Swapping side chains on a minibinder for CpdA

The target is the 3',5'-cyclic adenosine monophosphate phosphodiesterase CpdA from Cyanobacteriota.

Target sequence: MSPSSPLLVAQLSDLHLFSTPEQTLLGLQTMASFAAILDALRQLPQQPDVILLTGDLAQDESSAAYEQIAQRIAPLNIPTYWLPGNHDHSPSMASILNQPPIYLDKAFQMGGWQFLMLDSTVAQQVHGKFSAQHLEQLEQQLQANTNPTLIALHHPPVTIDSAWLDNLGLQNSEAFFAVVERYPHVKLAIFGHIHQQVEQHRRGIAYLSTPSTCVQFAPHQKTFALDETRPGFRLLQLYPDGTFESEVQRVQIDLPQLDVAAQGY

Starting binder: MSPTRRKYIYKISHAYHVLKALVDVTDVTPEDLREFERLEREYERIFDSDSDDAEELERLLRELRDLNKKIKEEDEQ

Modelled complex:
Amino acid sequence: MSPSSPLLVAQLSDLHLFSTPEQTLLGLQTMASFAAILDALRQLPQQPDVILLTGDLAQDESSAAYEQIAQRIAPLNIPTYWLPGNHDHSPSMASILNQPPIYLDKAFQMGGWQFLMLDSTVAQQVHGKFSAQHLEQLEQQLQANTNPTLIALHHPPVTIDSAWLDNLGLQNSEAFFAVVERYPHVKLAIFGHIHQQVEQHRRGIAYLSTPSTCVQFAPHQKTFALDETRPGFRLLQLYPDGTFESEVQRVQIDLPQLDVAAQGY
Amino acid sequence: MSPTRRKYIYKISHAYHVLKALVDVTDVTPEDLREFERLEREYERIFDSDSDDAEELERLLRELRDLNKKIKEEDEQ
């Protein structure tokens, strides 16, 4: 094994799958676009060492949608970890997404890195928030393990100059920052929710959003708007010294017609 | 939570918060502001009551979306 070989991480987010594979979200068959993303993973010159699913995996909260995810991920034989988004049903996720190579663990180590998969969801709400107790537990984890750390959550802790999306993000971002930015070994936070590729840096931490595997949202909007940017996913190369590289890949899919008049999803 | 409530409640949450964000950043008419405040009270009542009445939930969702569309169109004028 090369001592300088990075850990290759694939982040897939906002799958919005349905119990019926033919169902569309805003005009796009989300299962078809997910299949295209998985084909792209299979064609990578190097297989990912781990897959992270960062929420909104099912649109309709159905057990069948989660079963479809398991059936399609399992043949890749890549360790896979997940966290919920605002559209997910956590009990169904836990009951179905729990067989190798898919794991329930929300804290794990790989390639010299610590991974923390956080649940930022709030019952019955689209936006996110961390309780004081969750933040205390996060700080205890960061104190106990000083390896280079990747934090994953569904809701954006940073704003992106889109009023409607910023109103639906993490509601107590300053409390979150007050914890994570005190620990120099926290290198990046990755998230979904906003269906866009965004990168921001603050106090030594990279904050990276990943596009959806299905529909994308237009940047810099006062209110809901779709973007015709292609489905995508994020690849991360994590080096043992705590440095990393990141890129987003987009896939070609036949998008017959997006519902550009839609006011929500 | 009932299956009926689950079908609508996240859509309502989304529609309300999208509308609120638009109202906060747009010069809305006094009439539109009054309608938003009425819908905000209905939103709050729905969450407090744990309602699962499909007609009530669907109506609230539709009204939130209709007002958002109206304000968006007026702002573009």
């Amino acid at each position: 094994m090369s001592p300088s070989s990075p850990l290759l991480v694939a982040q897939l987010s906002d799958l919005h799958l349905f119990s019926t594979p033919e169902q569309t979200l805003l005009g796009l068959q989300t299962m078809a676009s997910f299949a295209a993303i998985l084909d792209a993973l299979r064609q990578l010159p190097q297989q990912p060492d781990v897959i992270l699913l960062t929420g909104d995996l099912a649109q309709d909260e159905s057990s069948a949608a989660y079963e479809q995810i398991a059936q399609r991920i399992a043949p890749l034989n890549i360790p896979t970890y997940w966290l919920p988004g605002n559209h997910d049903h956590s009990p169904s996720m836990a009951s179905i997404l729990n067989q190798p190579p898919i794991y329930l663990d929300k804290a794990f180590q790989m390639g010299g890195w610590q991974f923390l998969m956080l649940d930022s969801t709030v019952a019955q709400q689209v936006h996110g928030k961390f309780s004081a107790q969750h933040l205390e537990q996060l700080e205890q984890q960061l104190q106990a393990n000083t390896n280079p750390t990747l934090i994953a959550l569904h809701h954006p802790p940073v704003t992106i100059d889109s009023a409607w999306l910023d109103n639906l993000g993490l509601q107590n971002s300053e409390a979150f920052f007050a914890v994570v930015e005190r620990y120099p070994h926290v290198k990046l936070a990755i998230f979904g929710h906003i269906h866009q590729q965004v990168e921001q840096h603050r106090r030594g931490i990279a904050y990276l959003s990943t596009p959806s595997t299905c529909v994308q949202f237009a940047p810099h909007q006062k209110t809901f708007a779709l973007d015709e940017t292609r489905p995508g996913f994020r690849l991360l190369q994590l080096y043992p010294d705590g440095t990393f590289e990141s890129e987003v890949q987009r896939v070609q899919i036949d998008l017959p017609q997006l519902d550009v008049a839609a006011q929500g999803y | 939570m009932s299956p009926t409530r689950r079908k609508y409640i996240y859509k309502i949450s989304h529609a309300y918060h999208v509308l609120k964000a638009l109202v906060d950043v747009t010069d809305v008419t006094p009439e539109d502001l009054r309608e938003f405040e009425r819908l905000e009270r209905e939103y709050e009542r729905i969450f407090d009551s744990d309602s699962d009445d499909a007609e009530e939930l669907e109506r609230l969702l539709r009204e939130l979306r209709d007002l958002n569309k109206k304000i968006k169109e007026e702002d573009e004028q």

All structures and binding outcomes here are computed, not measured.

Q: Is the binder with p.His17Leu and p.Asp50Asn predicted to be better, worse or the same as the starting design?

A: Worse, and it cannot be placed reliably on the target. Binder His17, in helix 1, hydrogen-bonds to target Gln125 and Asn167 and lies against Leu168. Leucine cannot form side-chain hydrogen bonds, a plausible cause since loop residue Asp50 has no lasting contact, but this step cannot separate the swaps.

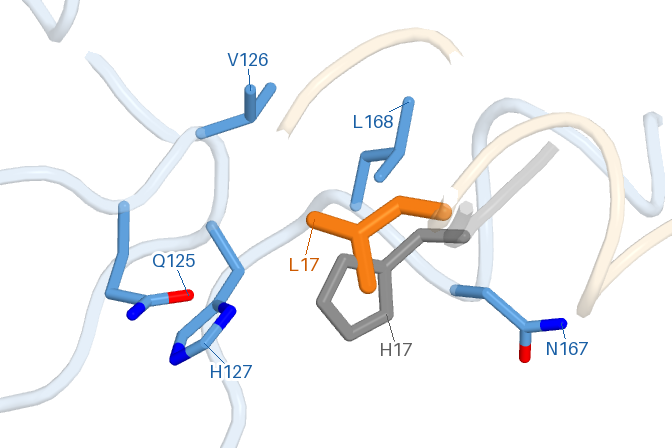
Position 17 in p.His17Leu near target Gln125, Asn167 and Leu168, with the old side chain gray, the new one orange and target residues blue. The close-ups each come from a single predicted structure, whose polar contacts are dashed; some don't hold up in repeat predictions, and the text doesn't count them.

Q: Would p.Lys20Arg with p.Thr26Asn bind less well than the current lead, still the starting design?

A: Yes, less well by prediction, with no dependable binding arrangement. Binder Lys20 in helix 1 only grazes target Asn167, and loop residue Thr26 only grazes target Lys222, so the contacts do not explain the loss.

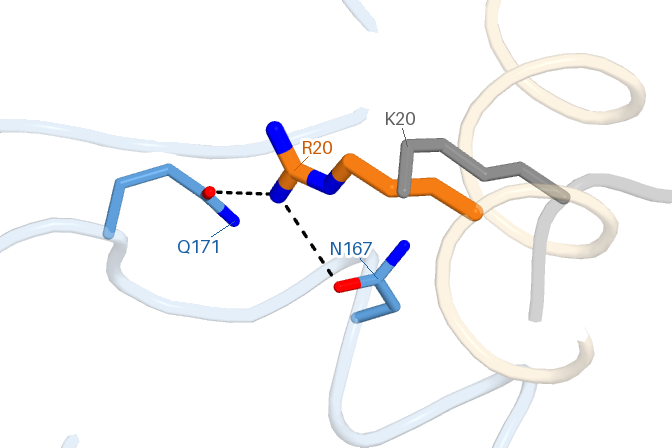
The p.Lys20Arg swap beside target Asn167 and Gln171.

Q: If p.Tyr10Glu were made, would binding suffer?

A: Yes, it is expected to, and the modelled placement becomes uncertain. Binder Tyr10 in helix 1 rests on target Gln124 and Gln125 and hydrogen-bonds to the Gln124 backbone. Glutamate removes the ring and may bring negative charge too near target Glu61.

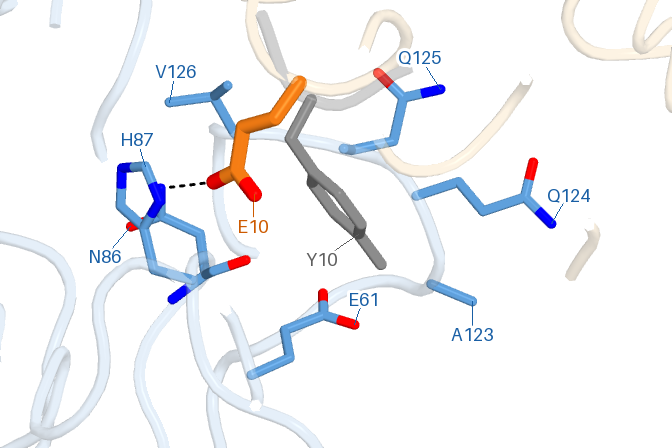
The p.Tyr10Glu swap with target Glu61, Gln124 and Gln125.

Q: What is the expected outcome of p.Tyr43Leu with p.Asp50Glu?

A: Likely impaired, with no trustworthy model of the complex. Leucine cannot replace the hydrogen bond from binder Tyr43, in helix 2, to target Gln125. That seems a likelier cause than the swap at Asp50, which has no stable contact, though neither is tested alone.

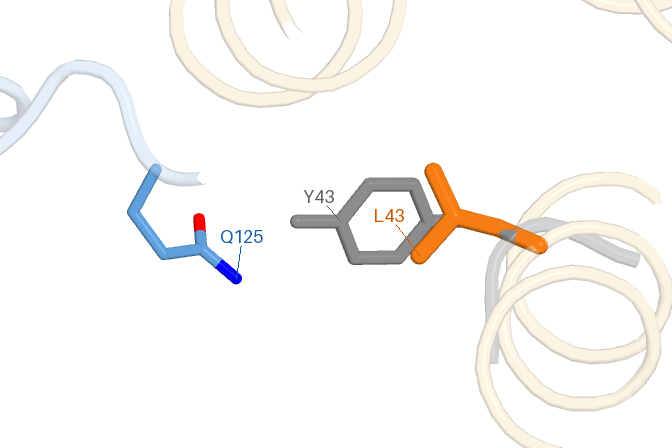
The p.Tyr43Leu swap near target Gln125, with the variant laid onto the earlier design's pose.

Q: Should p.His14Phe with p.Lys69Arg be considered a downgrade?

A: No, a large predicted upgrade, and it becomes the current lead. In binder helix 1, Phe14 keeps histidine's contacts with target Val126, Trp164 and Tyr265 and adds Leu168, Phe224 and Gly264. In helix 3, Arg69 settles against target Gln263, which lysine only brushed. Binder Ser13 and His17 also gain packing on target Gln125 and His127, respectively. A nonpolar ring probably suits the largely hydrophobic pocket, though the swaps share the credit.

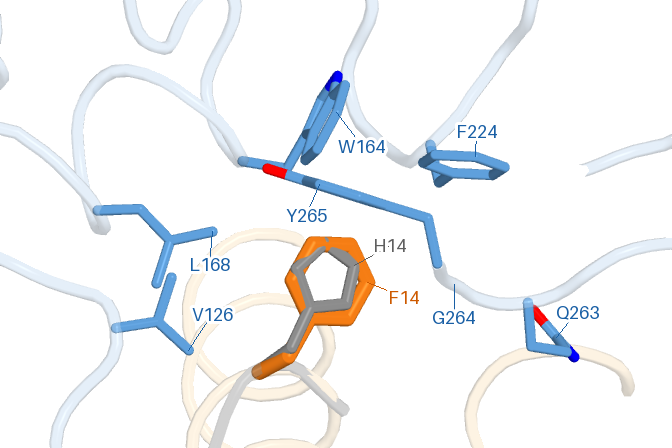
The p.His14Phe swap among target Val126, Trp164, Leu168, Phe224 and Tyr265.

Q: True or false: p.Tyr10Asp with p.Val25Ala would boost affinity.

A: False; predicted affinity falls sharply. Binder Asp10 loses tyrosine's contacts and sits near target Glu61, where like charges should repel. Ala25, in helix 1, keeps target Lys222 but loses Ala163. Binder Ile9 and Ser13 also stop packing on target Gln124 and Gln125. Either swap may contribute.

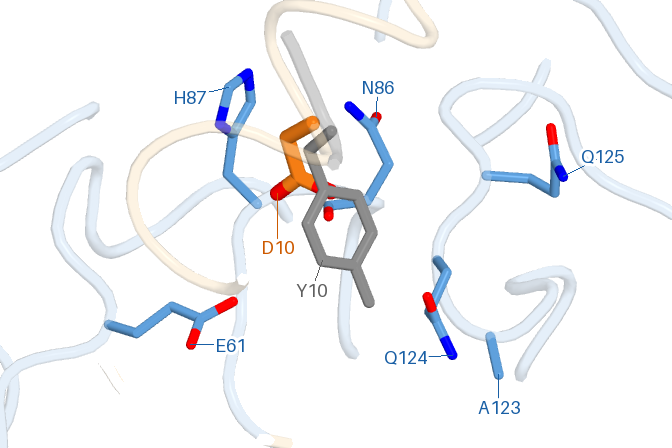
The p.Tyr10Asp swap with target Glu61, Gln124 and Gln125.

Q: Is p.Arg65Tyr better, worse or the same as the current lead?

A: About the same in the model, so it is not kept. Either residue at this helix 3 position leans on target Gln263 and makes a backbone hydrogen bond with it, suggesting that the positive charge is dispensable.

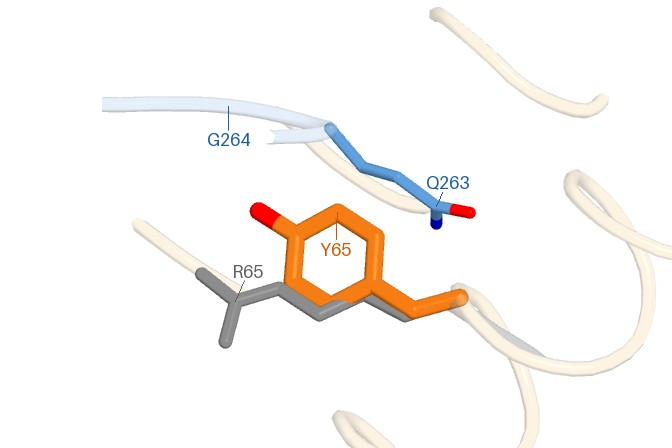
The p.Arg65Tyr swap beside target Gln263 and Gly264.

Q: Would p.Phe47Pro with p.Arg65Lys bind less well?

A: Yes, much less well in the prediction. Binder Phe47 in helix 2 covers target Gln124 and Gln125; proline loses that contact and may distort the helix. Lys65 keeps the backbone bond with target Gln263 but not the packing. Binder Arg5 also loses its hydrogen bond to target Gln124, and binder Arg6 its salt bridge and packing with Glu61.

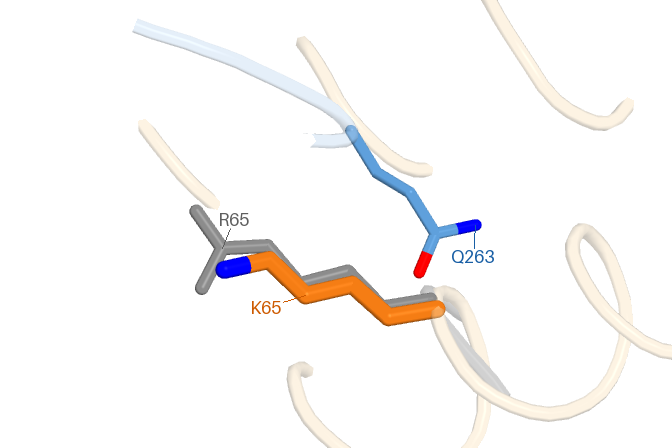
The p.Arg65Lys swap beside target Gln263.

Q: If p.Arg6Ile and p.Ser13His were made, would binding suffer?

A: Yes, predicted binding suffers badly, and no convincing placement emerges. In binder helix 1, isoleucine cannot replace Arg6's salt bridge with target Glu61. Histidine may be too bulky where little Ser13 hydrogen-bonds to target Gln125 and the Val126 backbone. Either could be responsible.

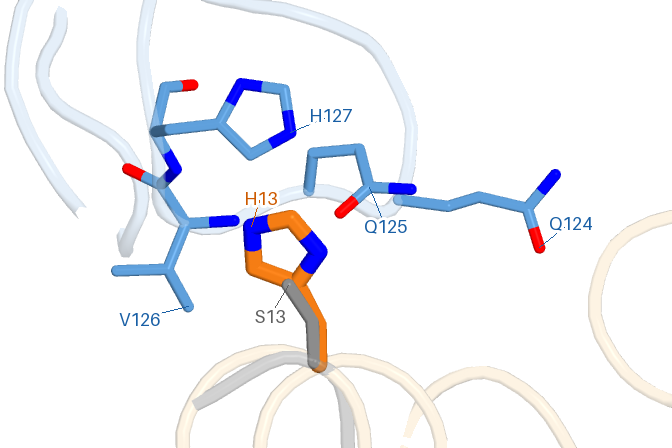
The p.Ser13His swap near target Gln125 and Val126, with the variant laid onto the earlier design's pose.

Q: What outcome is expected from p.Phe14Leu with p.Lys72Gly?

A: Likely impaired. Binder Leu14 still reaches target Trp164, Gly264 and Tyr265 but loses Val126, Leu168 and Phe224, suggesting that it underfills the pocket. Gly72 gives up lysine's contact with target Thr223 and may loosen helix 3. Binder Ser13 and Leu22 lose packing too, so the blame cannot be assigned to one swap.

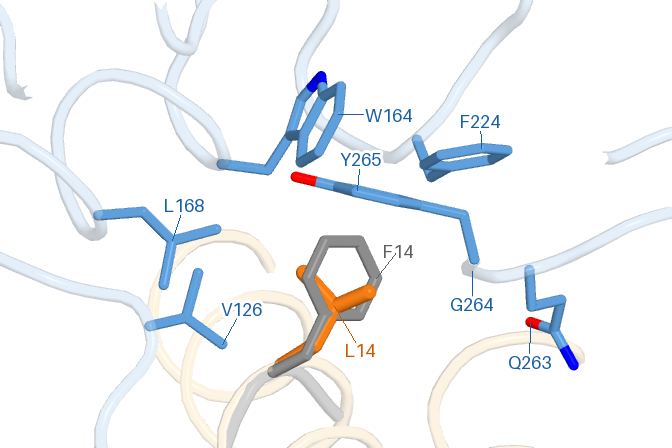
The p.Phe14Leu swap among target Val126, Trp164, Leu168, Phe224 and Tyr265.

Q: Would p.Tyr10Phe count as a downgrade?

A: Yes, a predicted downgrade. The ring still rests on target Gln124 and Gln125, but the hydrogen bond to the Gln124 backbone disappears with the hydroxyl. Binder Ile9 and Ser13 lose packing, and Ser13 loses its bond to target Val126. The hydroxyl apparently helps seat this stretch of helix.

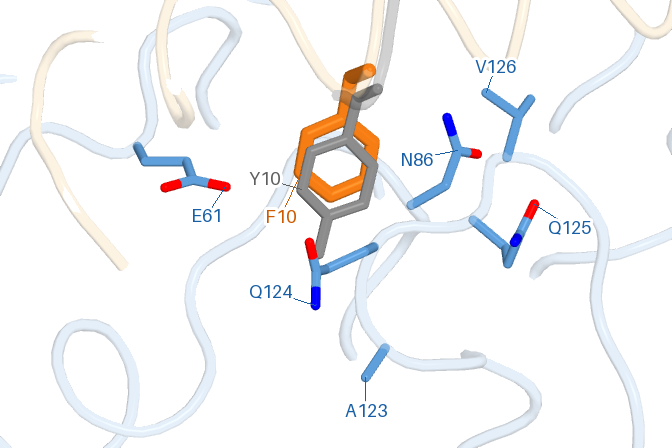
The p.Tyr10Phe swap with target Gln124, Gln125 and Val126.

Q: True or false: p.Phe47Asp would raise affinity.

A: False; computed affinity goes down. Binder Asp47 gains a hydrogen bond to target Gln125 but gives up the ring's packing on Gln124 and Gln125, and binder Ser13 stops packing on Gln125. The new bond seems a poor trade for the lost surface.

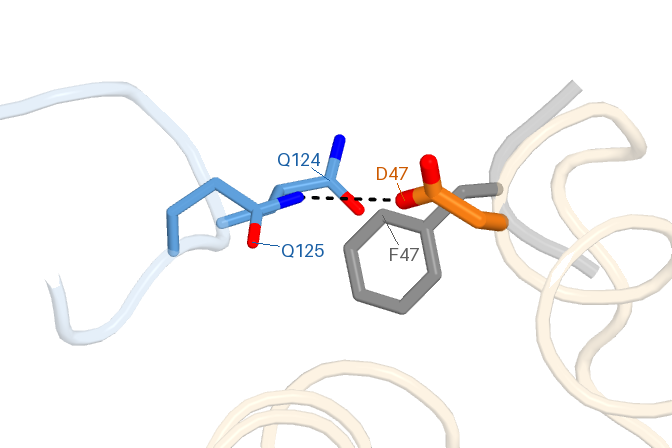
The p.Phe47Asp swap beside target Gln124 and Gln125.

Q: Is p.Val18Thr with p.Arg65Tyr better, worse or the same?

A: Better by prediction, and both swaps enter the current lead. In binder helix 1, Thr18 keeps valine's contact with target Trp164 and adds Leu168, while Tyr65 engages target Gln263 as arginine did. Since Tyr65 alone made little difference, Thr18 probably drives the gain. The contacts explain it only partly, because binder Phe14 loses target Val126 and binder Asn68 loses its hydrogen bond to target Thr223.

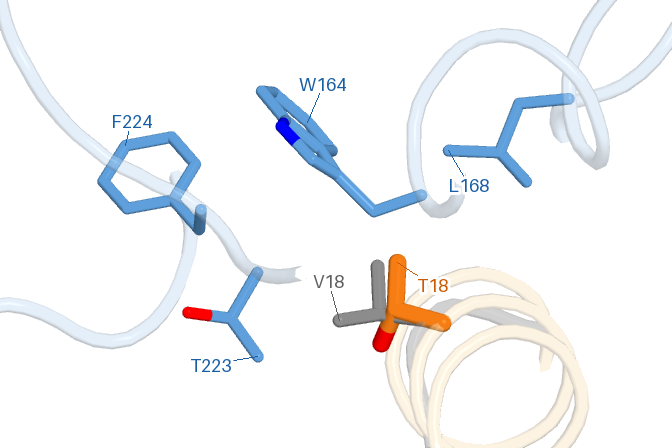
The p.Val18Thr swap near target Trp164 and Leu168.

Q: Would p.Ala21Arg bind less well than the current lead?

A: Yes, far less well in the model, which finds no reliable fit. Binder Ala21 in helix 1 nestles against target Ala163 and Asn167, probably leaving no room for a long, charged side chain.

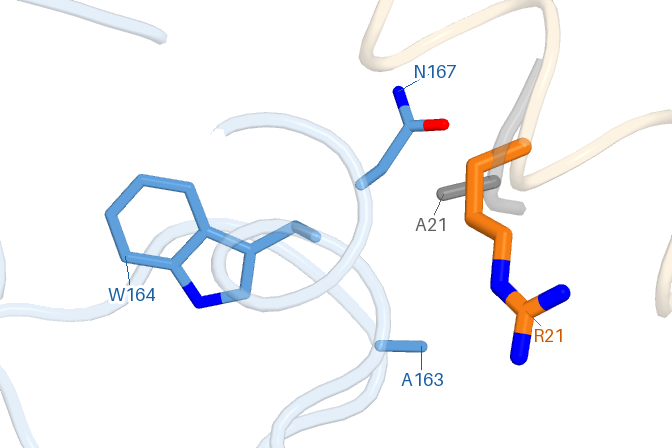
The p.Ala21Arg swap with target Ala163, Trp164 and Asn167.

Q: If p.Thr26Glu were made, would binding suffer?

A: Yes, it is predicted to. Yet Glu26 in the binder's loop packs against target Lys222 and forms a salt bridge with it, where threonine hardly reached. The contacts do not account for this outcome.

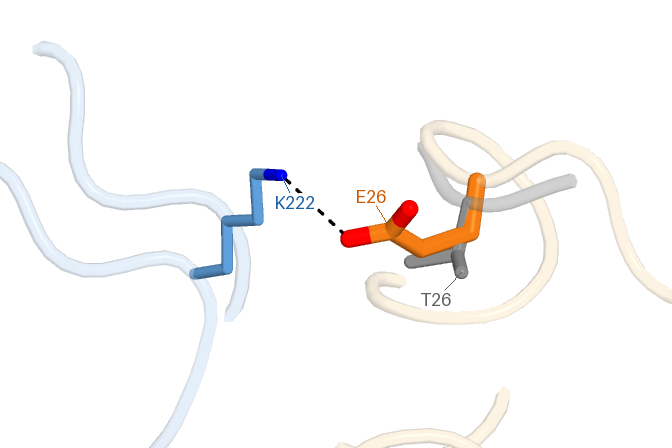
The p.Thr26Glu swap beside target Lys222.

Q: What is the expected outcome of p.Ala21Gln?

A: Likely much impaired, with the binder's position left in doubt. Glutamine is neutral yet fares like arginine, which points to bulk as the problem beside target Ala163 and Asn167.

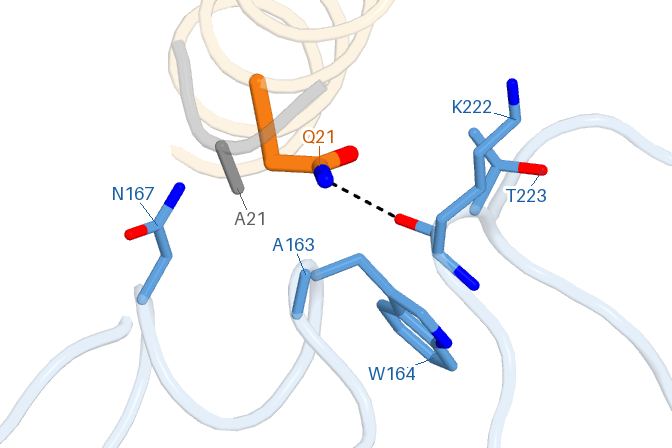
The p.Ala21Gln swap with target Ala163, Trp164 and Asn167.

Q: Should p.Phe47Tyr be considered a downgrade?

A: No, a predicted upgrade, and it is kept. Binder Tyr47 preserves the ring's packing on target Gln124 and Gln125 and adds a hydrogen bond to the Gln124 backbone. Unlike aspartate, it gains a bond without sacrificing surface, which probably explains the improvement.

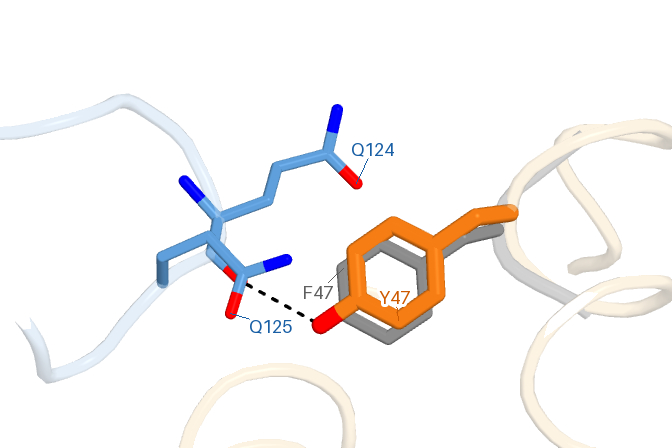
The p.Phe47Tyr swap beside target Gln124 and Gln125.

The best design overall carries p.His14Phe, p.Val18Thr, p.Phe47Tyr, p.Arg65Tyr and p.Lys69Arg. It is predicted to bind far better than the starting design, with a confidently modelled interface.

Final binder: MSPTRRKYIYKISFAYHTLKALVDVTDVTPEDLREFERLEREYERIYDSDSDDAEELERLLRELYDLNRKIKEEDEQ

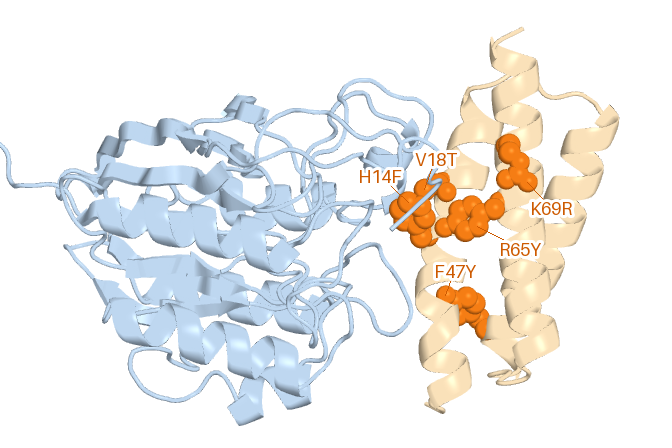
The final complex, with the target pale blue, the binder pale orange and side chains that differ from the start as orange spheres.

Against this target, the predictions favor tyrosines at binder positions 10 and 47, whose rings cover target Gln124 and Gln125 and whose hydroxyls can reach the Gln124 backbone. They favor phenylalanine at binder position 14, in the pocket lined by target Trp164, Leu168, Phe224 and Tyr265, with threonine nearby at 18 and a small alanine at 21. Binder Arg6, Ser13, His17 and Tyr43 supply polar contacts that seem worth keeping, though each is changed only alongside another swap. At target Gln263, binder position 65 accepts arginine or tyrosine, and Arg69 adds a hydrogen bond in the final model.

The predictions disfavor acidic residues at binder positions 10, 26 and 47, bulk at 21, and probably proline at 47. An added salt bridge or hydrogen bond does not guarantee a predicted gain; the favored designs keep the rings well packed and add contacts around them.